User: The target is an anti-sigma factor antagonist from Chloroflexota.

Target sequence: MKIQVSELEHGIRLIVLNGKLDSGGVYAVEMDFLHHCAGERRNILVDMSNVSYVSSIGVPMLVNAARIVTGKGAKMALLNPQKNVMDVLEMVGVTGIIPVYFDLTAARRAF

Starting minibinder sequence: ERERERIRRLFEEFRALLEDPGVTFDEAWERYRRLTRYVHSSGGPSPEDDLELLKLFRQLFEAFRRR

A model of the two together, with the target as the first chain:
């Protein structure tokens, strides 16, 4: 699991995740991921287009980050999860907690 | 082995926690995170235990959606 962070216009931080959110993947990136969410108040967009798998430990990582971001008065959203990942997110109810978009322009408008 | 039985008991204890009217979301959330880390600490859960953790997450969300 790899993480890349960049800044979009209007104060949106783009976090790109690449790989699997399983035990090893979460261990590899969780601290860096949460660091980028826990700083100054900032809107966060998580690009999941290259995330091939999410296990049970990956769900708390995403939800904990969303709680941190919203606790600071900002917003967090997911972008382009693959079908198998989206199926997991829907099954566990995360889609009712964290907005999911499949178009960058739509995601940017939501912030 | 008895490890499988321990995990089953921890799942049942978590389900019981969700039915406690005195439990807060923050308490249940921290218990869920600890449970998940415990189950993953032994080289990752079986597919069956992984699915059960996902189901428990959904049950956590639903238990507090109505409060």
């Amino acid at each position: 699991m790899k993480i890349q962070v960049s800044e979009l216009e209007h104060g949106i931080r783009l976090i790109v995740l690449n790989g699997k959110l399983d035990s090893g993947g979460v261990y590899a990136v969780e601290m860096d991921f949460l660091h980028h969410c826990a700083g100054e108040r900032r809107n966060i967009l998580v690009d999941m287009s290259n995330v091939s798998y999410v296990s049970s430990i990956g769900v708390p990582m995403l939800v904990n980050a969303a709680r941190i971001v919203t606790g600071k008065g900002a917003k967090m959203a997911l972008l382009n999860p693959q079908k198998n990942v989206m199926d997991v997110l829907e099954m566990v109810g995360v889609t009712g907690i964290i907005p999911v978009y499949f178009d960058l322009t739509a995601a940017r408008r939501a912030f | 082995e008895r490890e499988r039985e321990r995990i089953r008991r921890l799942f049942e204890e978590f389900r019981a926690l969700l039915e406690d009217p005195g439990v807060t979301f923050d308490e249940a959330w921290e218990r869920y995170r600890r449970l998940t880390r415990y189950v993953h600490s032994s080289g990752g859960p079986s597919p069956e235990d992984d699915l059960e953790l996902l189901k428990l997450f959904r049950q956590l969300f639903e238990a507090f959606r109505r409060r």

Model: Every structure and outcome here is a computed prediction rather than a measurement.

User: Should I prioritize L53F when choosing which binders to make?

Model: No, deprioritize it; predicted binding falls. Binder Leu53, in helix 3, rests against target Ser56, and phenylalanine does the same. The larger ring finds no new partner, although binder Trp29 picks up target Arg67. These contacts don't explain the decline. The starting design remains the reference, the best so far.

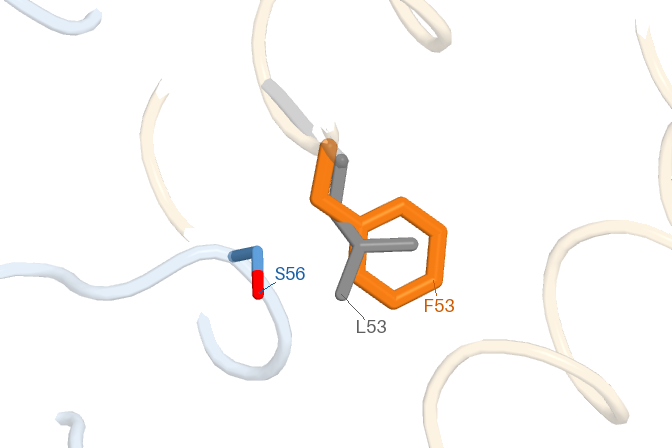
L53F beside target Ser56, with the old side chain in gray, the new one in orange and the target in blue. These views use one predicted model apiece and draw its polar contacts as dashes; a bond that most other predictions lack is treated as absent in the text.

User: Does L54Q lose or gain affinity relative to the reference?

Model: It loses predicted affinity. Binder Leu54, in helix 3, sits against target Ser56, Val88, Met91 and Val92. Glutamine keeps Ser56 and Val92 but lets go of Val88 and Met91. Its polar amide is probably a poor match for that greasy patch.

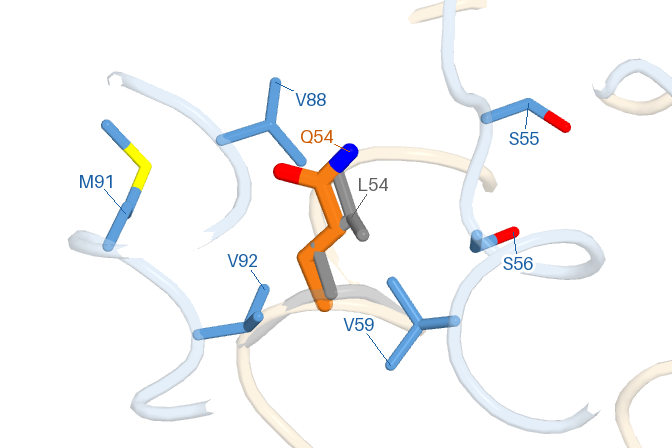
L54Q among target Ser56, Val88, Met91 and Val92.

User: Does R2P+T36V make this a better or a worse binder?

Model: A better binder, as modelled, and it becomes the reference. Binder position 2 lies in a loop and has no lasting target contact as arginine or proline. In helix 2, binder Val36 touches target Ile57 just as threonine did, with a methyl in place of the hydroxyl. The partners are unchanged, so the cause is unclear, and neither substitution can take the credit alone.

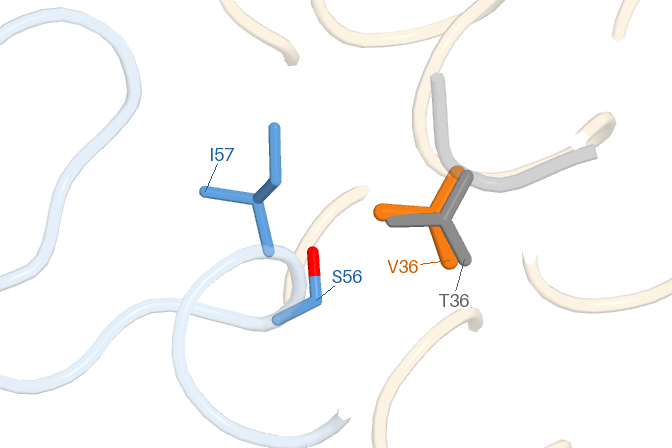
T36V beside target Ser56 and Ile57.

User: Up, down, or flat: how does F57L affect binding?

Model: Up, in the prediction. Binder Phe57, in helix 3, contacts target Val59, Val63, Val92, Val94 and Ile97. Leucine covers less ground, keeping Val59 and Val92 and adding target Pro60. Meanwhile binder Phe61 gains target Val63 and Val92, and binder Val36 gains target Ser56. The smaller side chain may let its neighbours settle closer. The reference now carries R2P+T36V+F57L.

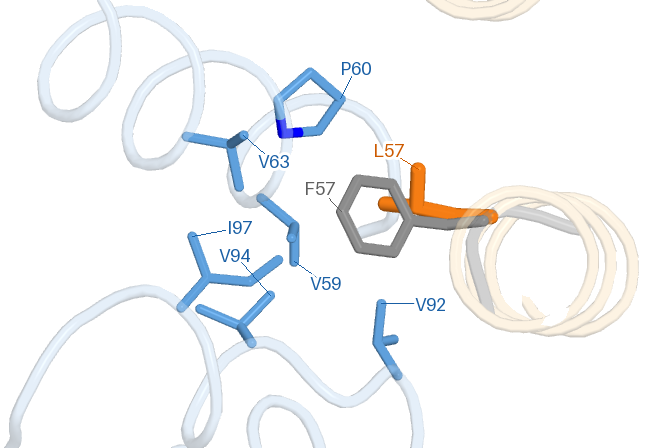
F57L among target Val59, Pro60, Val63, Val92, Val94 and Ile97.

User: Does D50L+L53V help or hurt?

Model: It hurts predicted binding badly. In helix 3, binder Asp50 lies against target Ser55 and hydrogen-bonds to the backbone and side chain of target Ser56, which binder Leu53 also touches. The variant cannot be placed reliably on the target. Leucine's side chain cannot make those hydrogen bonds, a plausible cause, though the shorter valine may contribute.

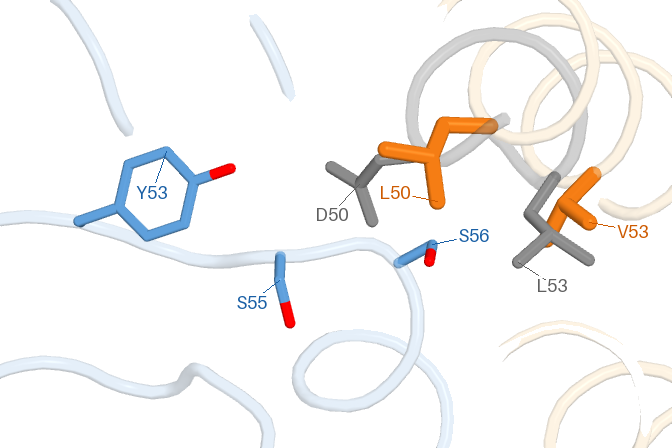
D50L+L53V near target Tyr53, Ser55 and Ser56.

User: Should I prioritize D50H+L53N?

Model: No, deprioritize it; computed binding falls sharply. Binder His50 and Asn53 each hydrogen-bond to target Ser56, and binder His40 adds a bond to the backbone of target Ile57. However, His50 lacks aspartate's hold on target Ser55 and the Ser56 backbone, and binder Val36 slips off Ser56. Polarity alone seems insufficient. A compact carboxylate may suit this spot especially well, but the round doesn't separate the substitutions.

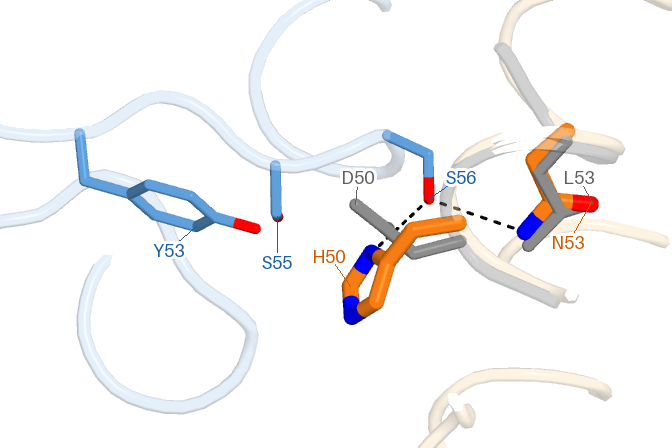
D50H+L53N near target Tyr53, Ser55 and Ser56.

User: Does R65A lose or gain affinity against the reference?

Model: Neither gain nor loss is predicted. Binder Arg65, in helix 3, makes no persistent contact with the target, and neither does alanine. The long, charged side chain appears dispensable for binding. The reference keeps Arg65.

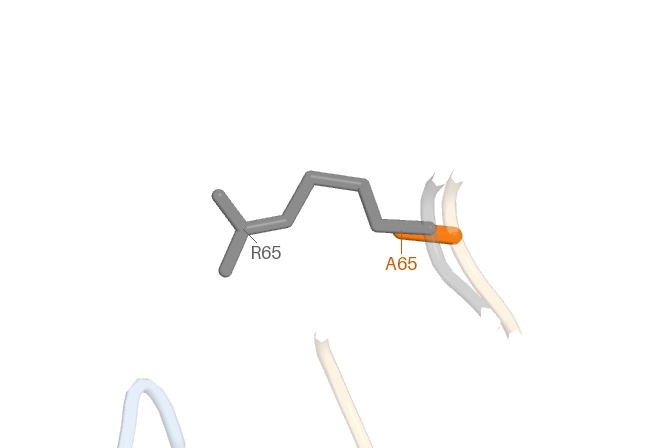
R65A, with no target residue close enough to be drawn.

User: Does G43P make a better or a worse binder?

Model: Neither; modelled binding stays comparable. Binder position 43 is in a loop and doesn't engage the target with either residue. Proline restricts the backbone far more than glycine does, which the loop apparently tolerates. The substitution is not carried forward.

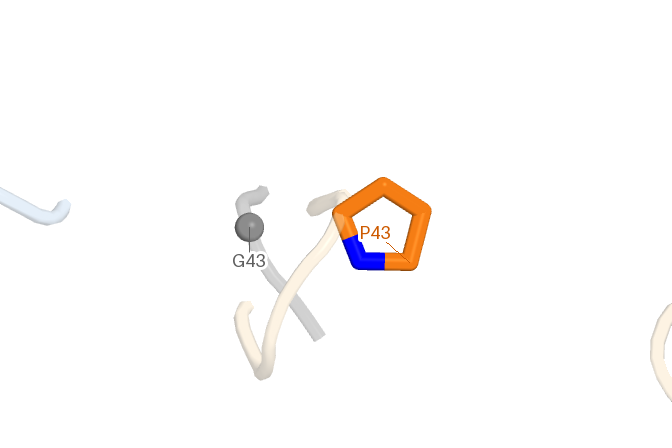
G43P, with no target residue near enough to show.

User: Up, down, or flat for D50E+L57F?

Model: Down, by prediction. Binder Glu50 retains the carboxylate and the hydrogen bonds to target Ser56, on a longer side chain. Restored binder Phe57 reaches target Val63 and Val94 but leaves Pro60. Binder Leu54 loses target Val88 and binder Phe61 loses target Val92, despite a new bond from binder Arg58 to the backbone of target Glu90. This fits the earlier advantage of leucine over phenylalanine, leaving glutamate's own effect unknown.

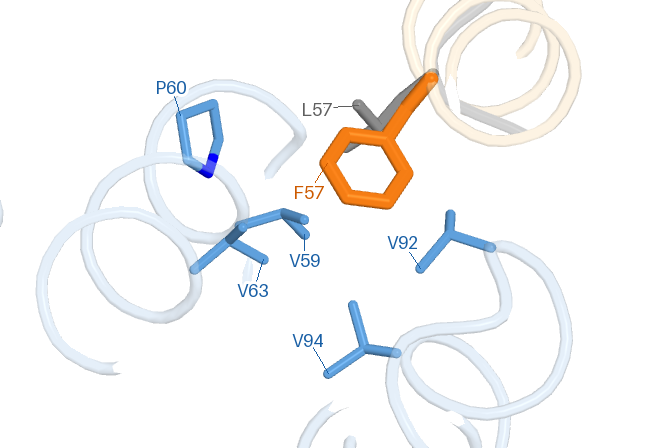
L57F among target Val59, Pro60, Val63, Val92 and Val94.

User: Does V36F+R37N help or hurt?

Model: It hurts, with a large predicted loss. In helix 2 of the reference, binder Val36 nestles against target Ser56 and Ile57, while binder Arg37 forms a salt bridge with target Glu30. No trustworthy arrangement emerges for the variant. The bulky ring may crowd the interface, and neutral asparagine cannot replace the charge pairing; either could matter.

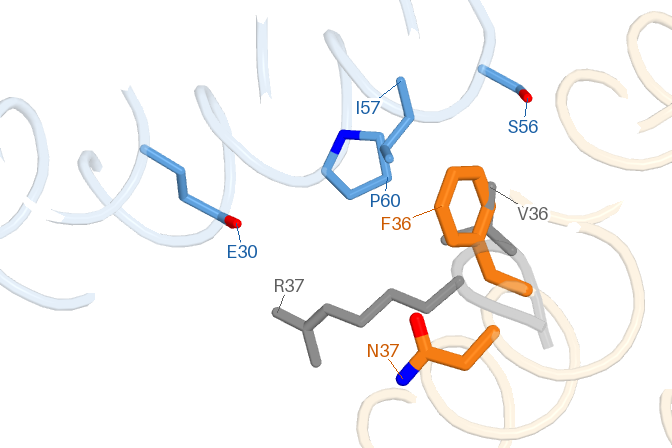
V36F+R37N near target Glu30, Ser56, Ile57 and Pro60.

User: Should D50Y+R58F be a priority to make?

Model: No; expected binding falls steeply. The substitutions remove binder Asp50's carboxylate from target Ser56 and replace binder Arg58, in helix 3, which hydrogen-bonds to the backbone of target Met91 and leans on Val92. The variant's placement is too uncertain to assign new contacts. Aromatic rings probably struggle to reproduce those polar interactions, though each one's share is unknown.

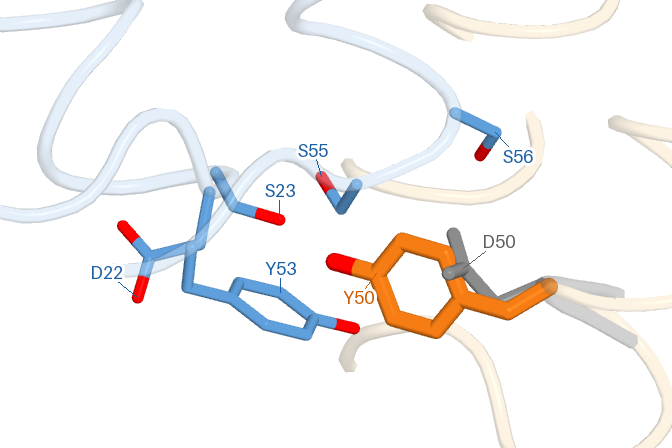
D50Y, laid onto the earlier design's pose, near target Asp22, Ser23, Tyr53, Ser55 and Ser56.

User: Does the H40V variant lose or gain affinity?

Model: It loses a great deal of predicted affinity. Binder His40, in helix 2, hydrogen-bonds to target Ser23 and Ser56 while resting on Ile57. Valine touches Ser23 and Ile57, but its side chain cannot form those bonds. Binder Val36 also loses target Ser56, and binder Arg37 loses its bridge to target Glu30. A new contact between binder Pro45 and target Ile57 doesn't compensate. This lone substitution suggests that histidine's ring nitrogens help anchor the helix.

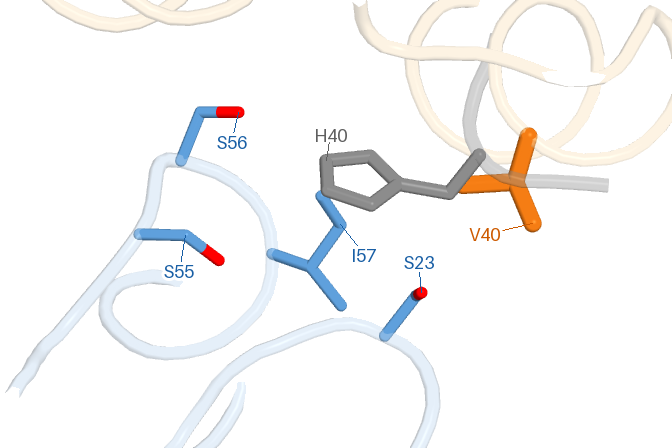
H40V beside target Ser23, Ser55, Ser56 and Ile57.

User: Is the binder better or worse with F25E+R58P?

Model: Much worse, as computed. In helix 2, binder Glu25 keeps phenylalanine's contact with target Arg67 and adds a salt bridge to it. Binder Pro58 still touches target Val92 but lacks arginine's bond to the target's Met91 backbone. Binder Val36 and Leu57 also lose target Ser56 and Pro60, respectively. Proline may distort helix 3, although the substitution at binder position 25 could share the blame.

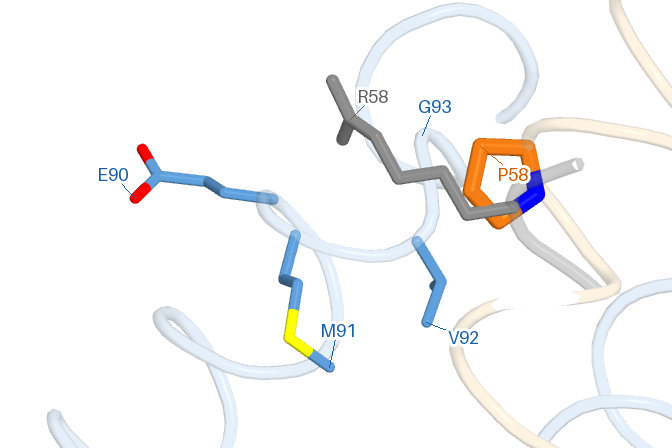
R58P near target Glu90, Met91, Val92 and Gly93.

User: Up, down, or flat: what does V36I+L57M do to binding?

Model: Down, in the model. Binder Ile36 keeps target Ser56 and Ile57 and extends to Pro60, while binder Tyr32 loses that proline. Binder Met57 holds target Val59 and Pro60 but gives up Val92. Binder Trp29 and Arg33 gain contacts with target Asn64. Both substitutions stay hydrophobic, so shape may be the issue, but these mixed changes offer no clear explanation.

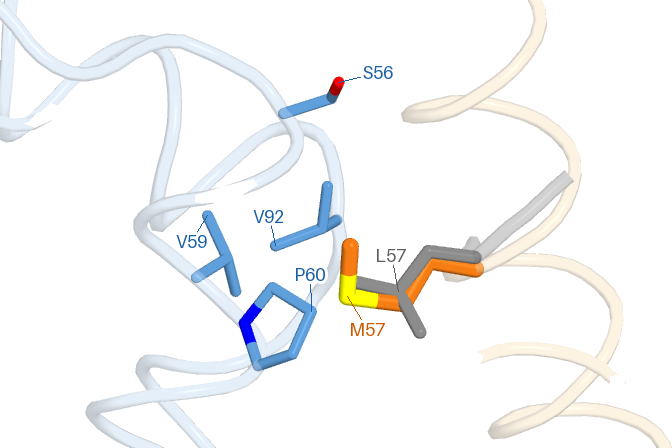
L57M among target Ser56, Val59, Pro60 and Val92.

User: Does V36N help or hurt?

Model: Neither; predicted binding is about the same. Binder Asn36 exchanges valine's packing against target Ser56 and Ile57 for a hydrogen bond to the Ser56 backbone. The trade looks roughly even, suggesting that this position need not be hydrophobic. The reference keeps Val36.

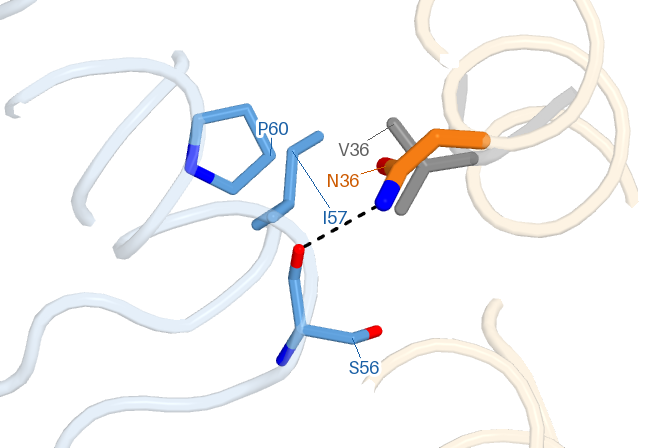
V36N beside target Ser56, Ile57 and Pro60.

User: Should I prioritize Y32L+R33V?

Model: Yes, prioritize it; predicted binding rises. In helix 2, binder Tyr32 rests on target Pro60, while binder Arg33 only grazes target Asn64. Afterwards, binder Leu32 has no stable target contact, Val33 takes over against Pro60, and binder Trp29 gains a hydrogen bond to Asn64. Binder Leu57 gains target Ser56 but loses Pro60 and Val92, and binder Val36 loses Ser56.

Compact valine may suit the nonpolar proline ring, though neither substitution is tested alone. The Trp29 bond also appears with V36I+L57M, so it doesn't guarantee a gain. Both Y32L and R33V join the reference.

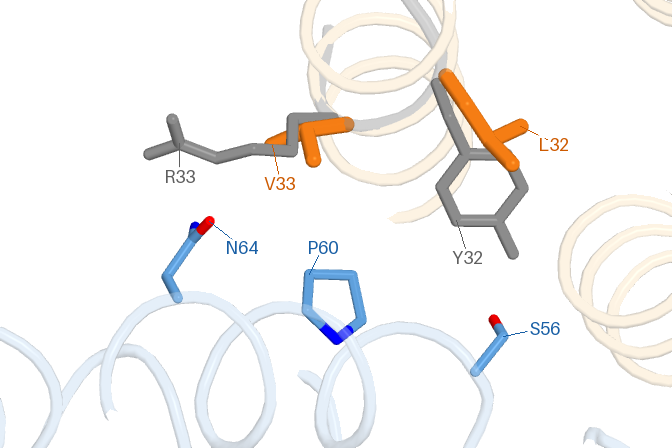
Y32L+R33V near target Ser56, Pro60 and Asn64.

User: Does D50W+F61R lose or gain affinity relative to that reference?

Model: It loses heavily in predicted affinity. In the reference, binder Asp50 bonds to target Ser56, and binder Phe61, in helix 3, covers target Val92 and Ile97. The variant has no dependable bound position. Tryptophan probably fits the serine site poorly, and arginine would bring a charge to a nonpolar patch, but their effects cannot be separated.

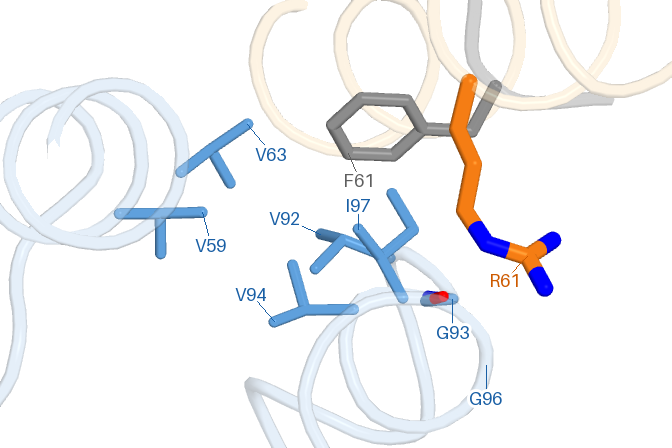
F61R near target Val59, Val63, Val92, Val94 and Ile97.

User: Does F61T make it a better or a worse binder?

Model: A worse binder, by prediction. Binder Thr61 hydrogen-bonds to the backbone of target Val92 but gives up phenylalanine's packing against Val92 and Ile97. Binder Leu54 loses target Val88, while binder Leu57 regains target Val92 and binder Trp29 meets target Arg67. A small polar residue apparently cannot make up for the ring's hydrophobic coverage, and the reference keeps Phe61.

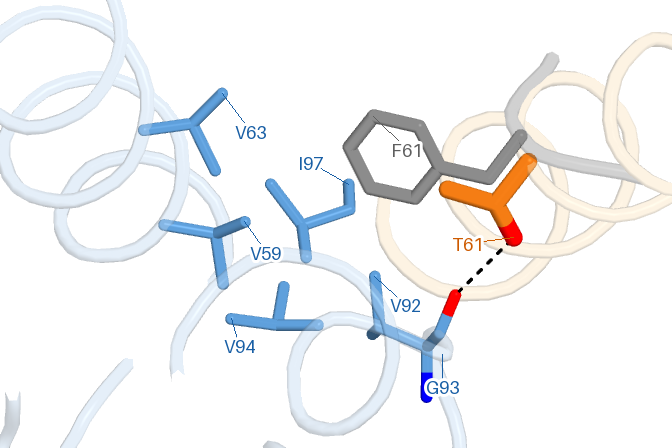
F61T near target Val59, Val63, Val92, Val94 and Ile97.

User: Which design is best overall?

Model: The one carrying R2P+Y32L+R33V+T36V+F57L. It is predicted to bind far better than the starting design, and its interface is modelled with confidence.

Final sequence: EPERERIRRLFEEFRALLEDPGVTFDEAWERLVRLVRYVHSSGGPSPEDDLELLKLLRQLFEAFRRR

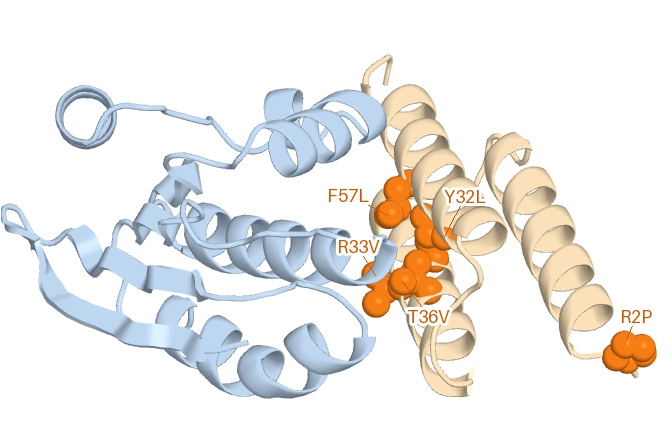
The whole final complex, with the target in pale blue, the binder in pale orange and the side chains that differ from the start as orange spheres.

User: What does this target want from a binder?

Model: The predictions favor a polar anchor beside well-fitted hydrophobic packing. The anchor is binder His40, bonding to target Ser23 and Ser56, together with binder Asp50 at target Ser55 and Ser56. Every variant replacing Asp50 fares worse, most severely without a carboxylate, though each carries another substitution too.

Along binder helix 3, they favor Leu54 against target Val88, Met91 and Val92, leucine over phenylalanine at position 57 by target Val59, and Phe61 over target Val92 and Ile97. In binder helix 2, they favor Leu32 and Val33 as a pair, with the valine on target Pro60, while position 36 accepts valine or asparagine. The best design also has binder Trp29 against target Pro60, Val63 and Asn64, and salt bridges from binder Asp26 and Arg37 to target Arg67 and Glu30, respectively, though no round isolates their value.

The predictions argue against glutamine at binder position 54, threonine at 61, valine at 40 and phenylalanine at 53. Paired substitutions also cast doubt on bulky rings at binder positions 36 and 50, and on proline within helix 3. The changes at binder positions 43 and 65, away from the interface, make little predicted difference.